# Antibody mutations against a VRR-NUC domain-containing protein

Target sequence: MREREIEQKLKKETEKQRGMCFKFLSSVSGVPDRILLLPGGLVIFVELKKEGEKPRKLQEVQMRKIRELGFRVRVVDSEQGIQELMREIEDWKS

Starting antibody Fv, with VH and VL each numbered sequentially: VH: QVQLQQSDAELVKPGASVKISCKASGYISTSSEMHWVKQKPEQGLEWIGYIILDSGETKYNEKFKGKATLTADKSSSTAYMQLNSLTSEDSAVYFCKMELSRYWGQGTTLTVSS VL: DIVMTQSQKFMSTSLGNRVSVTCKASQNIGNNLAWFQQKPGQSPKTLIYSATRRHSGVPDRFTGSGSGTDFTLTINNVQSEDLAEYFCQQSLGGQITFGGGTKLEIK

Computed backbone of the complex, before any changes:
Amino acid sequence: MREREIEQKLKKETEKQRGMCFKFLSSVSGVPDRILLLPGGLVIFVELKKEGEKPRKLQEVQMRKIRELGFRVRVVDSEQGIQELMREIEDWKS
Amino acid sequence: QVQLQQSDAELVKPGASVKISCKASGYISTSSEMHWVKQKPEQGLEWIGYIILDSGETKYNEKFKGKATLTADKSSSTAYMQLNSLTSEDSAVYFCKMELSRYWGQGTTLTVSS
Amino acid sequence: DIVMTQSQKFMSTSLGNRVSVTCKASQNIGNNLAWFQQKPGQSPKTLIYSATRRHSGVPDRFTGSGSGTDFTLTINNVQSEDLAEYFCQQSLGGQITFGGGTKLEIK
């Protein structure tokens, strides 16, 4: 699956959960490139990767800093990863 | 649905170490936080820390630094907690929990007795 | 650390009554509060997240209210299966602390 297709599917699946999926742009290198906003005030930062690709070290540092502030971060590289994330969100809401 | 299966109860001597496991099954995000919680009847619930199953990233409650060590095997979706230098204060039920899941593991009872 | 206080350690009530379990945070935590139910011999289960939002499968007689520092779990029309201990939990800033718990007994 191409990265654009993963991005479009993530947005569509997030909207099915009554959420919003925005591209997140920052001047700081390595921050996650998507933000999910979901009912109940749930905010999840998402790093999109090509299938099988792992986060670079700079991305790992920024994700750790964001988690240390109490925000949620996930890494998604496949349609299966999107479905797993949507199940996690549904379990929280259910 | 996510299911968390913890290892069996342990009876150990003071000064020993123990390693408790928590295996996640079902659909799980590999970058999700697996949290660990201690429960004693008189002291209630205490958060120990979390581990990210995929990366091995950890965060600890300061109270448990040096007492607990969290590790993970991402290929088996299993988290581990090692407790060192056991004393009677470590006797408790220990739970694992995925951050956003309503489901907790079934608990692992640790008894430290001379 | 953020201290979570449940001043009522024990409560006793009758079937059909309304009870309120309270939880106070030592600082403003917004709506970063959850309520858990733990029945005797069982693992905790989440009832309420984000202070006021009920998990699916939780009966609508359970309601959460409050924000900031003062929070309440209200159980309407108490049933026998509500015999349990109720805990609040805060998660602001990635640190988790729990209230001391409130044991509900049914007469």

All structures and binding changes described here come from computational prediction, not from laboratory measurement.

## Trial 1

VH Ser32 touches target Arg74 and hydrogen-bonds to Glu88, while VH Leu100 nestles against target Leu42, Arg72, Glu88 and Trp92. What do VH S32L and L100I do?

Result: Predicted affinity decreases sharply, and no reliable binding pose emerges. Losing a small polar side chain or moving the leucine's branch point may spoil the fit.

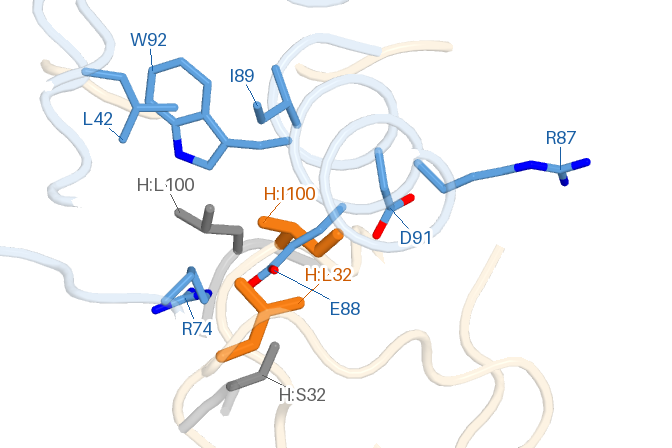
VH S32L and L100I overlaid on the baseline pose near target Leu42, Arg74, Glu88 and Trp92, with old side chains gray, new ones orange and target residues blue. Here and below, any dashes link polar atoms that lie close in one sampled model; the text goes by what most predictions agree on, which may be fewer bonds.

## Trial 2

What if VH L100Q makes that same leucine polar, while VL G93S replaces a glycine that grazes target Glu68, Leu69 and Gly70?

Result: The variant underperforms in silico and cannot be placed with confidence. Glutamine may suit the greasy target Leu42 and Trp92 poorly, though the serine could also contribute.

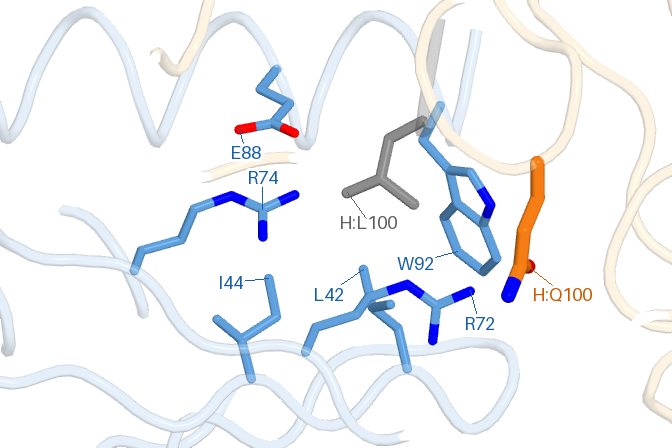
VH L100Q overlaid on the baseline pose near target Leu42, Arg72, Glu88 and Trp92.

## Trial 3

VH Ser31 lies against target Arg74 and Val75, bonding to the latter's backbone. VL His55 rests on target Trp92 and hydrogen-bonds to the Asp91 and Trp92 backbone. How do VH S31Y and VL H55A fare?

Result: Predicted binding is about the same, so the baseline stays. VH Tyr31 reaches target Pro55, Glu60 and Met63, hydrogen-bonding to Glu60. VL Ala55 makes no lasting contact, and VH Ser32 loses its bond to target Glu88. Gains and losses may cancel.

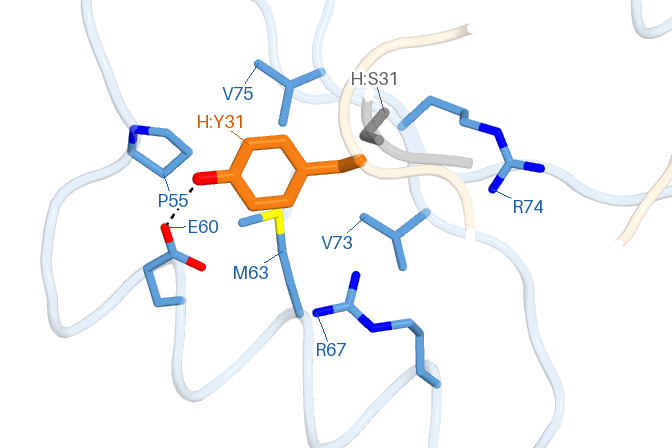
VH S31Y with target Pro55, Glu60, Met63, Arg74 and Val75.

## Trial 4

VH Ile52 leans on target Arg67, and VH Lys59 brushes target Glu68. What follows from VH I52Y and K59Q?

Result: The pair comes out far behind in the prediction, with no dependable pose. Tyrosine may be too bulky beside target Arg67.

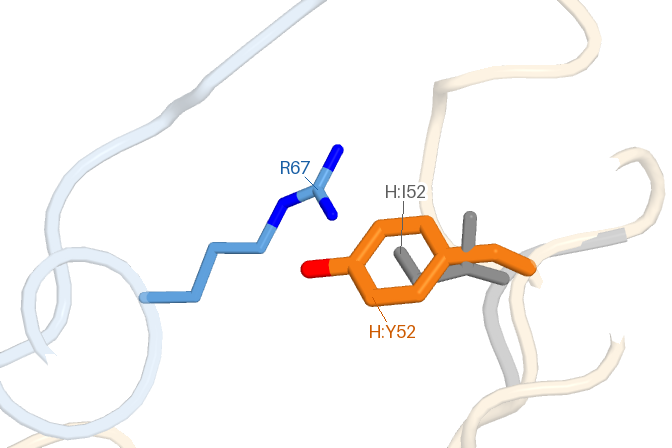
VH I52Y with target Arg67.

## Trial 5

VH Ile28 skims target Glu84, VH Ser29 skims target Arg74, Glu84 and Glu88, and VL Gly94 grazes target Leu69 and Gly70. What happens with VH I28T, VH S29V and VL G94A?

Result: The modelled interface improves, and this becomes the baseline. VH Val29 settles against target Glu84 and Glu88, while VL Ala94 meets target Glu68 and forms a backbone-to-backbone hydrogen bond. VH Thr28 remains peripheral. Small nonpolar side chains plausibly fill gaps, though no mutation is tested alone.

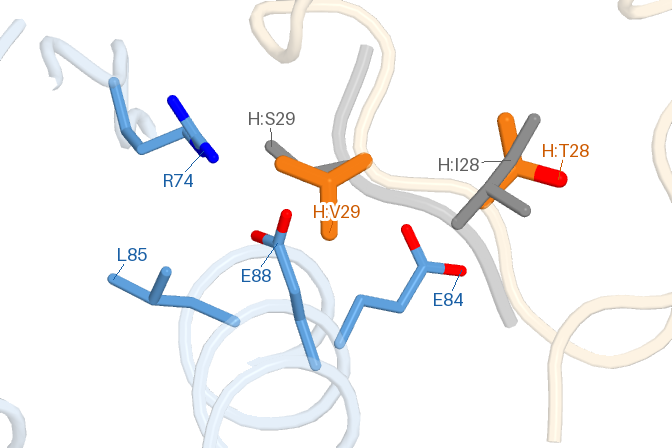
VH I28T and S29V with target Arg74, Glu84, Leu85 and Glu88.

## Trial 6

VL His55 bonds to the backbone of target Asp91 and Trp92, and VL Gly93 hardly reaches target Glu68, Leu69 and Gly70. How do VL H55R and G93L compare?

Result: The variant is predicted to bind more tightly, and both mutations join the baseline. VL Arg55 hydrogen-bonds to the backbone of target Asp91 and Ser94, while VL Leu93 only brushes target Glu68. A long, positive side chain may suit the carbonyls and nearby negative charge at this end of the target.

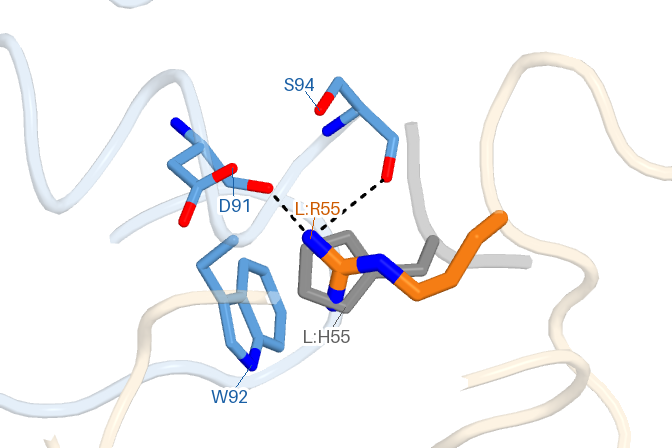
VL H55R with target Asp91, Trp92 and Ser94.

## Trial 7

VH Tyr27 rests on target Glu84 and Arg87, VH Val29 contacts target Glu84 and Glu88, and VH Ser32 hydrogen-bonds to target Arg74 and Glu88. What about VH Y27R, V29Y and S32Y?

Result: Predicted affinity decreases. VH Arg27 forms a salt bridge with target Asp91, and VH Tyr29 contacts target Glu84. VH Tyr32 touches target Arg74 without the serine's hydrogen bonds. The new contacts apparently fail to repay the lost packing and bonds.

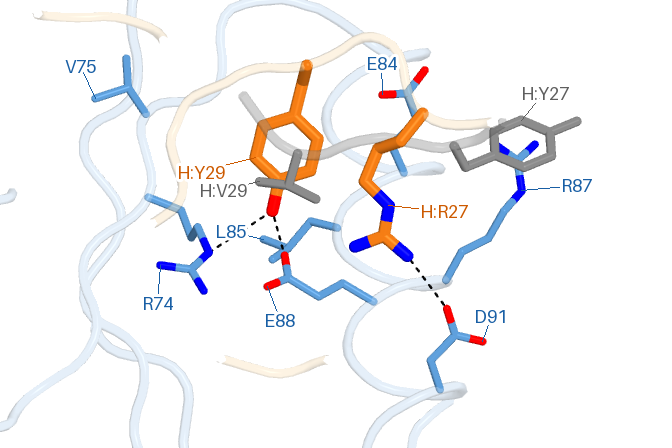
VH Y27R and V29Y with target Glu84, Arg87, Glu88 and Asp91.

## Trial 8

VH Tyr50 lightly contacts target Arg67, and VL Arg55 holds the backbone of target Asp91 and Ser94. What do VH Y50I and VL R55E bring?

Result: The modelled interface deteriorates greatly, leaving the pose uncertain. Glutamate cannot donate arginine's hydrogen bonds and may be repelled by target Asp91.

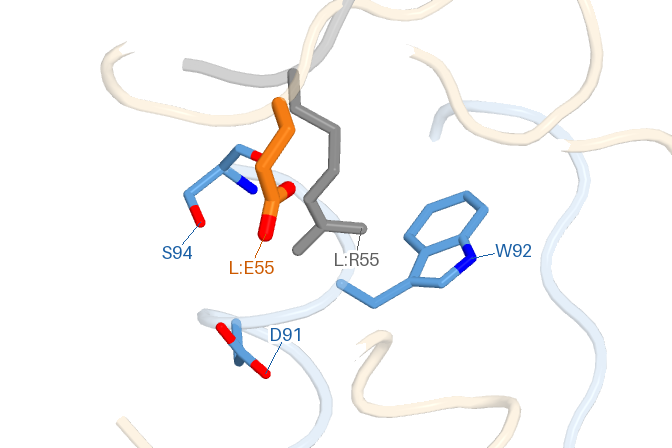
VL R55E overlaid on the baseline pose near target Asp91, Trp92 and Ser94.

## Trial 9

What if VL R55E instead accompanies VH S101V, which replaces a serine hydrogen-bonded to target Asp91?

Result: This pair heavily underperforms in silico. The pose shifts, VH Val101 meets target Glu88, and VL Glu55 finds no stable partner. VH Tyr27 and Val29 lose their respective contacts with target Arg87 and Glu88. The charge reversal shared with trial 8 is a likely cause, though it is not isolated.

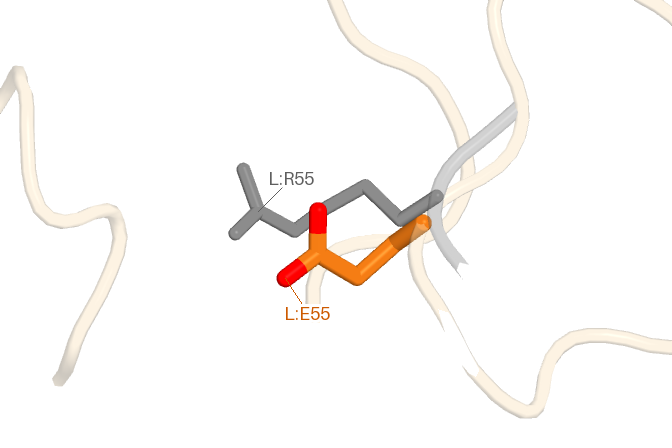
VL R55E, with the baseline binder overlaid on the new pose and no target residue close enough to draw.

## Trial 10

VH Tyr27 lies on target Glu84 and Arg87, and VH Ser32 bonds to target Arg74 and Glu88. How do VH Y27R and S32N fare?

Result: The design is predicted to bind far more weakly and has no trustworthy pose. As in trial 7, losing the aromatic ring, enlarging the serine or both may be responsible.

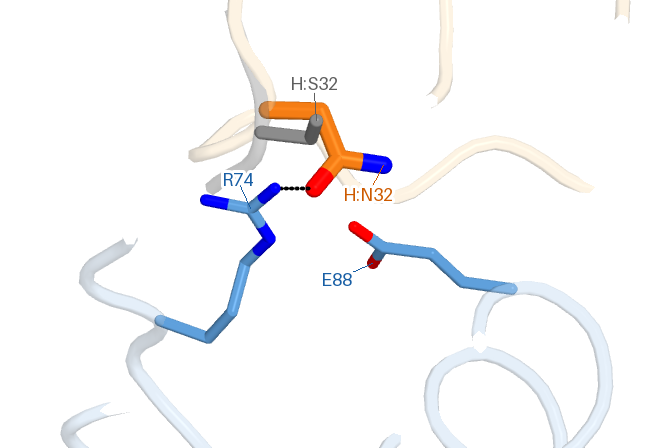
VH S32N with target Arg74 and Glu88.

## Trial 11

VH Leu100 sits against target Arg72, Glu88 and Trp92, and VL Arg53 against target Gly40. What comes of VH L100R and VL R53T?

Result: Predicted affinity decreases steeply. VH Arg100 leaves the leucine's site and hydrogen-bonds to the backbone of target Gly70, while VL Thr53 just grazes target Lys93. A partly hydrophobic site beside target Arg72 probably disfavors another positive charge.

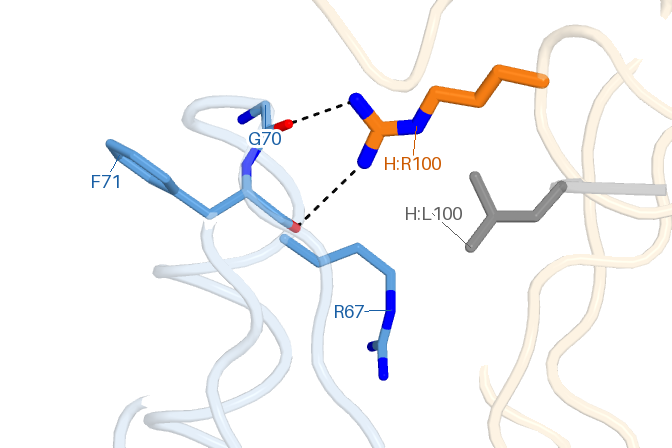
VH L100R with target Arg67, Gly70 and Phe71, the baseline binder overlaid on the new pose.

## Trial 12

VH Ser31 touches target Arg74 and bonds to the Val75 backbone, while VL Leu92 skims target Leu69 and Gly70. What do VH S31E and VL L92I change?

Result: The variant comes out far behind in the prediction, without a reliable pose. Since the variant with VH Tyr31 holds level, glutamate's charge against the target backbone seems a likelier problem than its size.

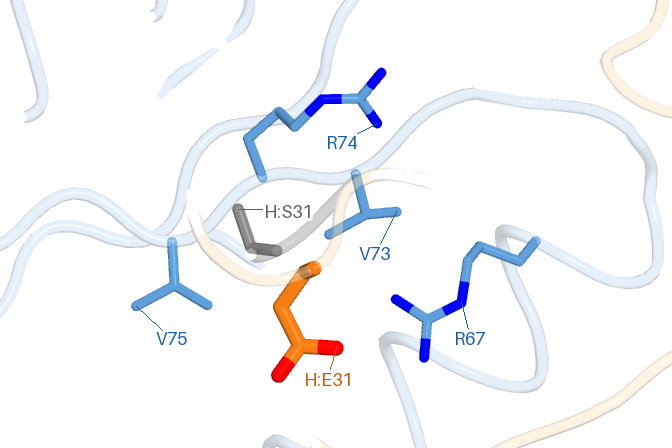
VH S31E with target Arg67, Val73, Arg74 and Val75.

## Trial 13

VH Tyr50 brushes target Arg67, VH Arg102 brushes target Asp91 and Ser94, and VH Tyr103 rests on target Asp91. What happens with VH Y50E, R102K and Y103E?

Result: The modelled interface deteriorates severely, and the binder's placement is unresolved. An acid beside target Asp91 may be repelled, and removing two aromatic rings could unsettle the antibody's loops.

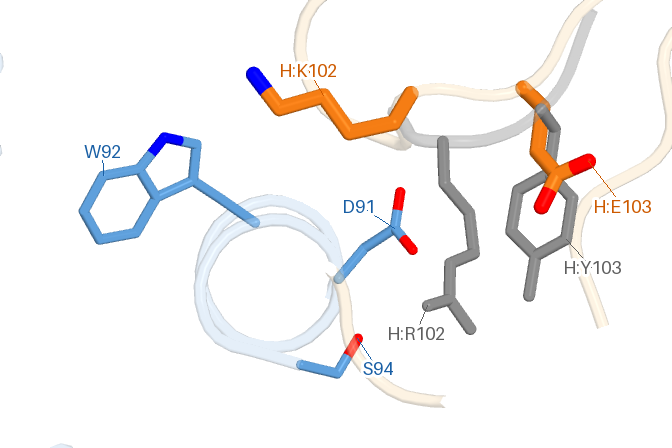
VH R102K and Y103E overlaid on the baseline pose near target Asp91, Trp92 and Ser94.

## Trial 14

VH Glu99 forms salt bridges with target Arg72 and Arg74, VH Ile52 contacts target Arg67, and VL Arg53 contacts target Gly40. How do VH I52M, VH E99L and VL R53L compare?

Result: Much weaker binding is predicted, with no clear pose. Removing the arginines' acidic partner is a plausible cause, although the other mutations may contribute.

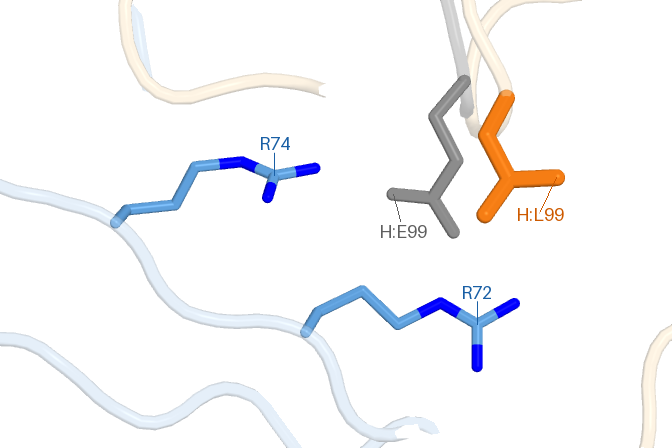
VH E99L with target Arg72 and Arg74.

## Trial 15

Neither VH Asp54 nor VL Gln95 contacts the target consistently. What do VH D54S and VL Q95T do?

Result: The variant outperforms the baseline in silico and replaces it. Neither new residue makes steady contact. Elsewhere, VH Glu33 gains salt bridges with target Arg67 and Arg74, and VH Arg102 bonds to the target Trp92 backbone, while VL Arg55 loses its backbone bonds. The effect appears indirect, and the contacts do not reveal how it arises.

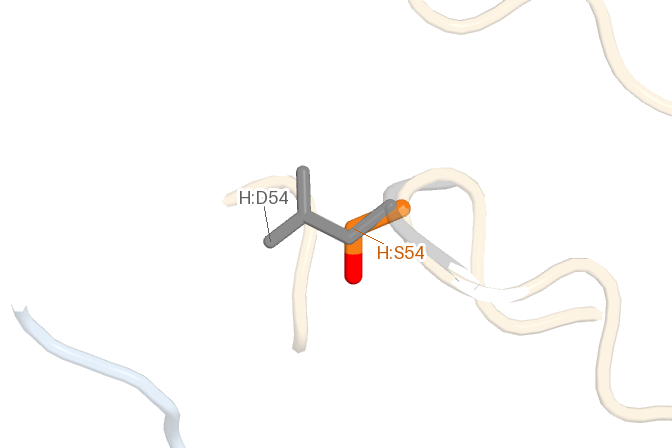
VH D54S, with no target residue close enough to draw.

## Which design is best overall?

The trial 15 design comes out far ahead of the start in the prediction, with moderate confidence in its interface. It carries VH I28T, S29V and D54S, and VL H55R, G93L, G94A and Q95T.

Final sequence: VH: QVQLQQSDAELVKPGASVKISCKASGYTVTSSEMHWVKQKPEQGLEWIGYIILSSGETKYNEKFKGKATLTADKSSSTAYMQLNSLTSEDSAVYFCKMELSRYWGQGTTLTVSS VL: DIVMTQSQKFMSTSLGNRVSVTCKASQNIGNNLAWFQQKPGQSPKTLIYSATRRRSGVPDRFTGSGSGTDFTLTINNVQSEDLAEYFCQQSLLATITFGGGTKLEIK

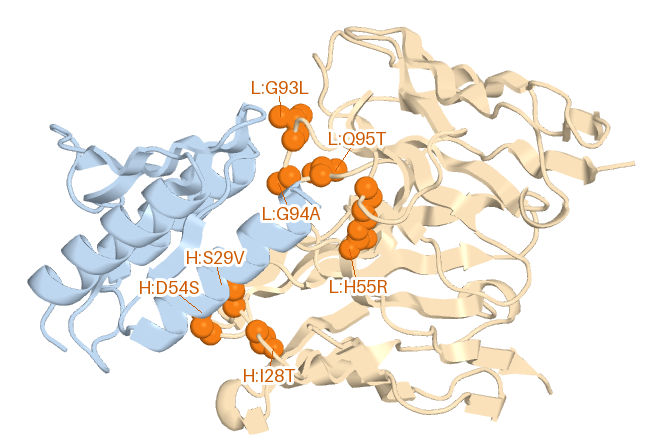
The final complex, with the target pale blue, the binder pale orange and side chains that differ from the start as orange spheres.

## What does this target want from a binder?

The predictions favor leucine at VH 100 against target Leu42 and Trp92, with VL Tyr49 also on that tryptophan. They favor acids facing the target's arginines: VH Glu33 and Glu57 in the final model, and VH Glu99 in earlier ones. VH Ile52 adds nonpolar packing on target Arg67.

Along the target helix bearing Glu84, Glu88 and Asp91, the preferred design has aromatic VH Tyr27 and Tyr103 and compact VH Val29, with small VH Ser32 nearby. VH Arg102 and VL Arg55 meet the end of the target chain, while nonpolar VL Leu93 and Ala94 cover target Leu69 and Glu68.

The predictions disfavor variants that replace VH Leu100 or Glu99, enlarge VH Ser32, or put glutamate at VL 55, VH 31 or VH 103. Because every trial combines mutations, each single-position preference remains an inference.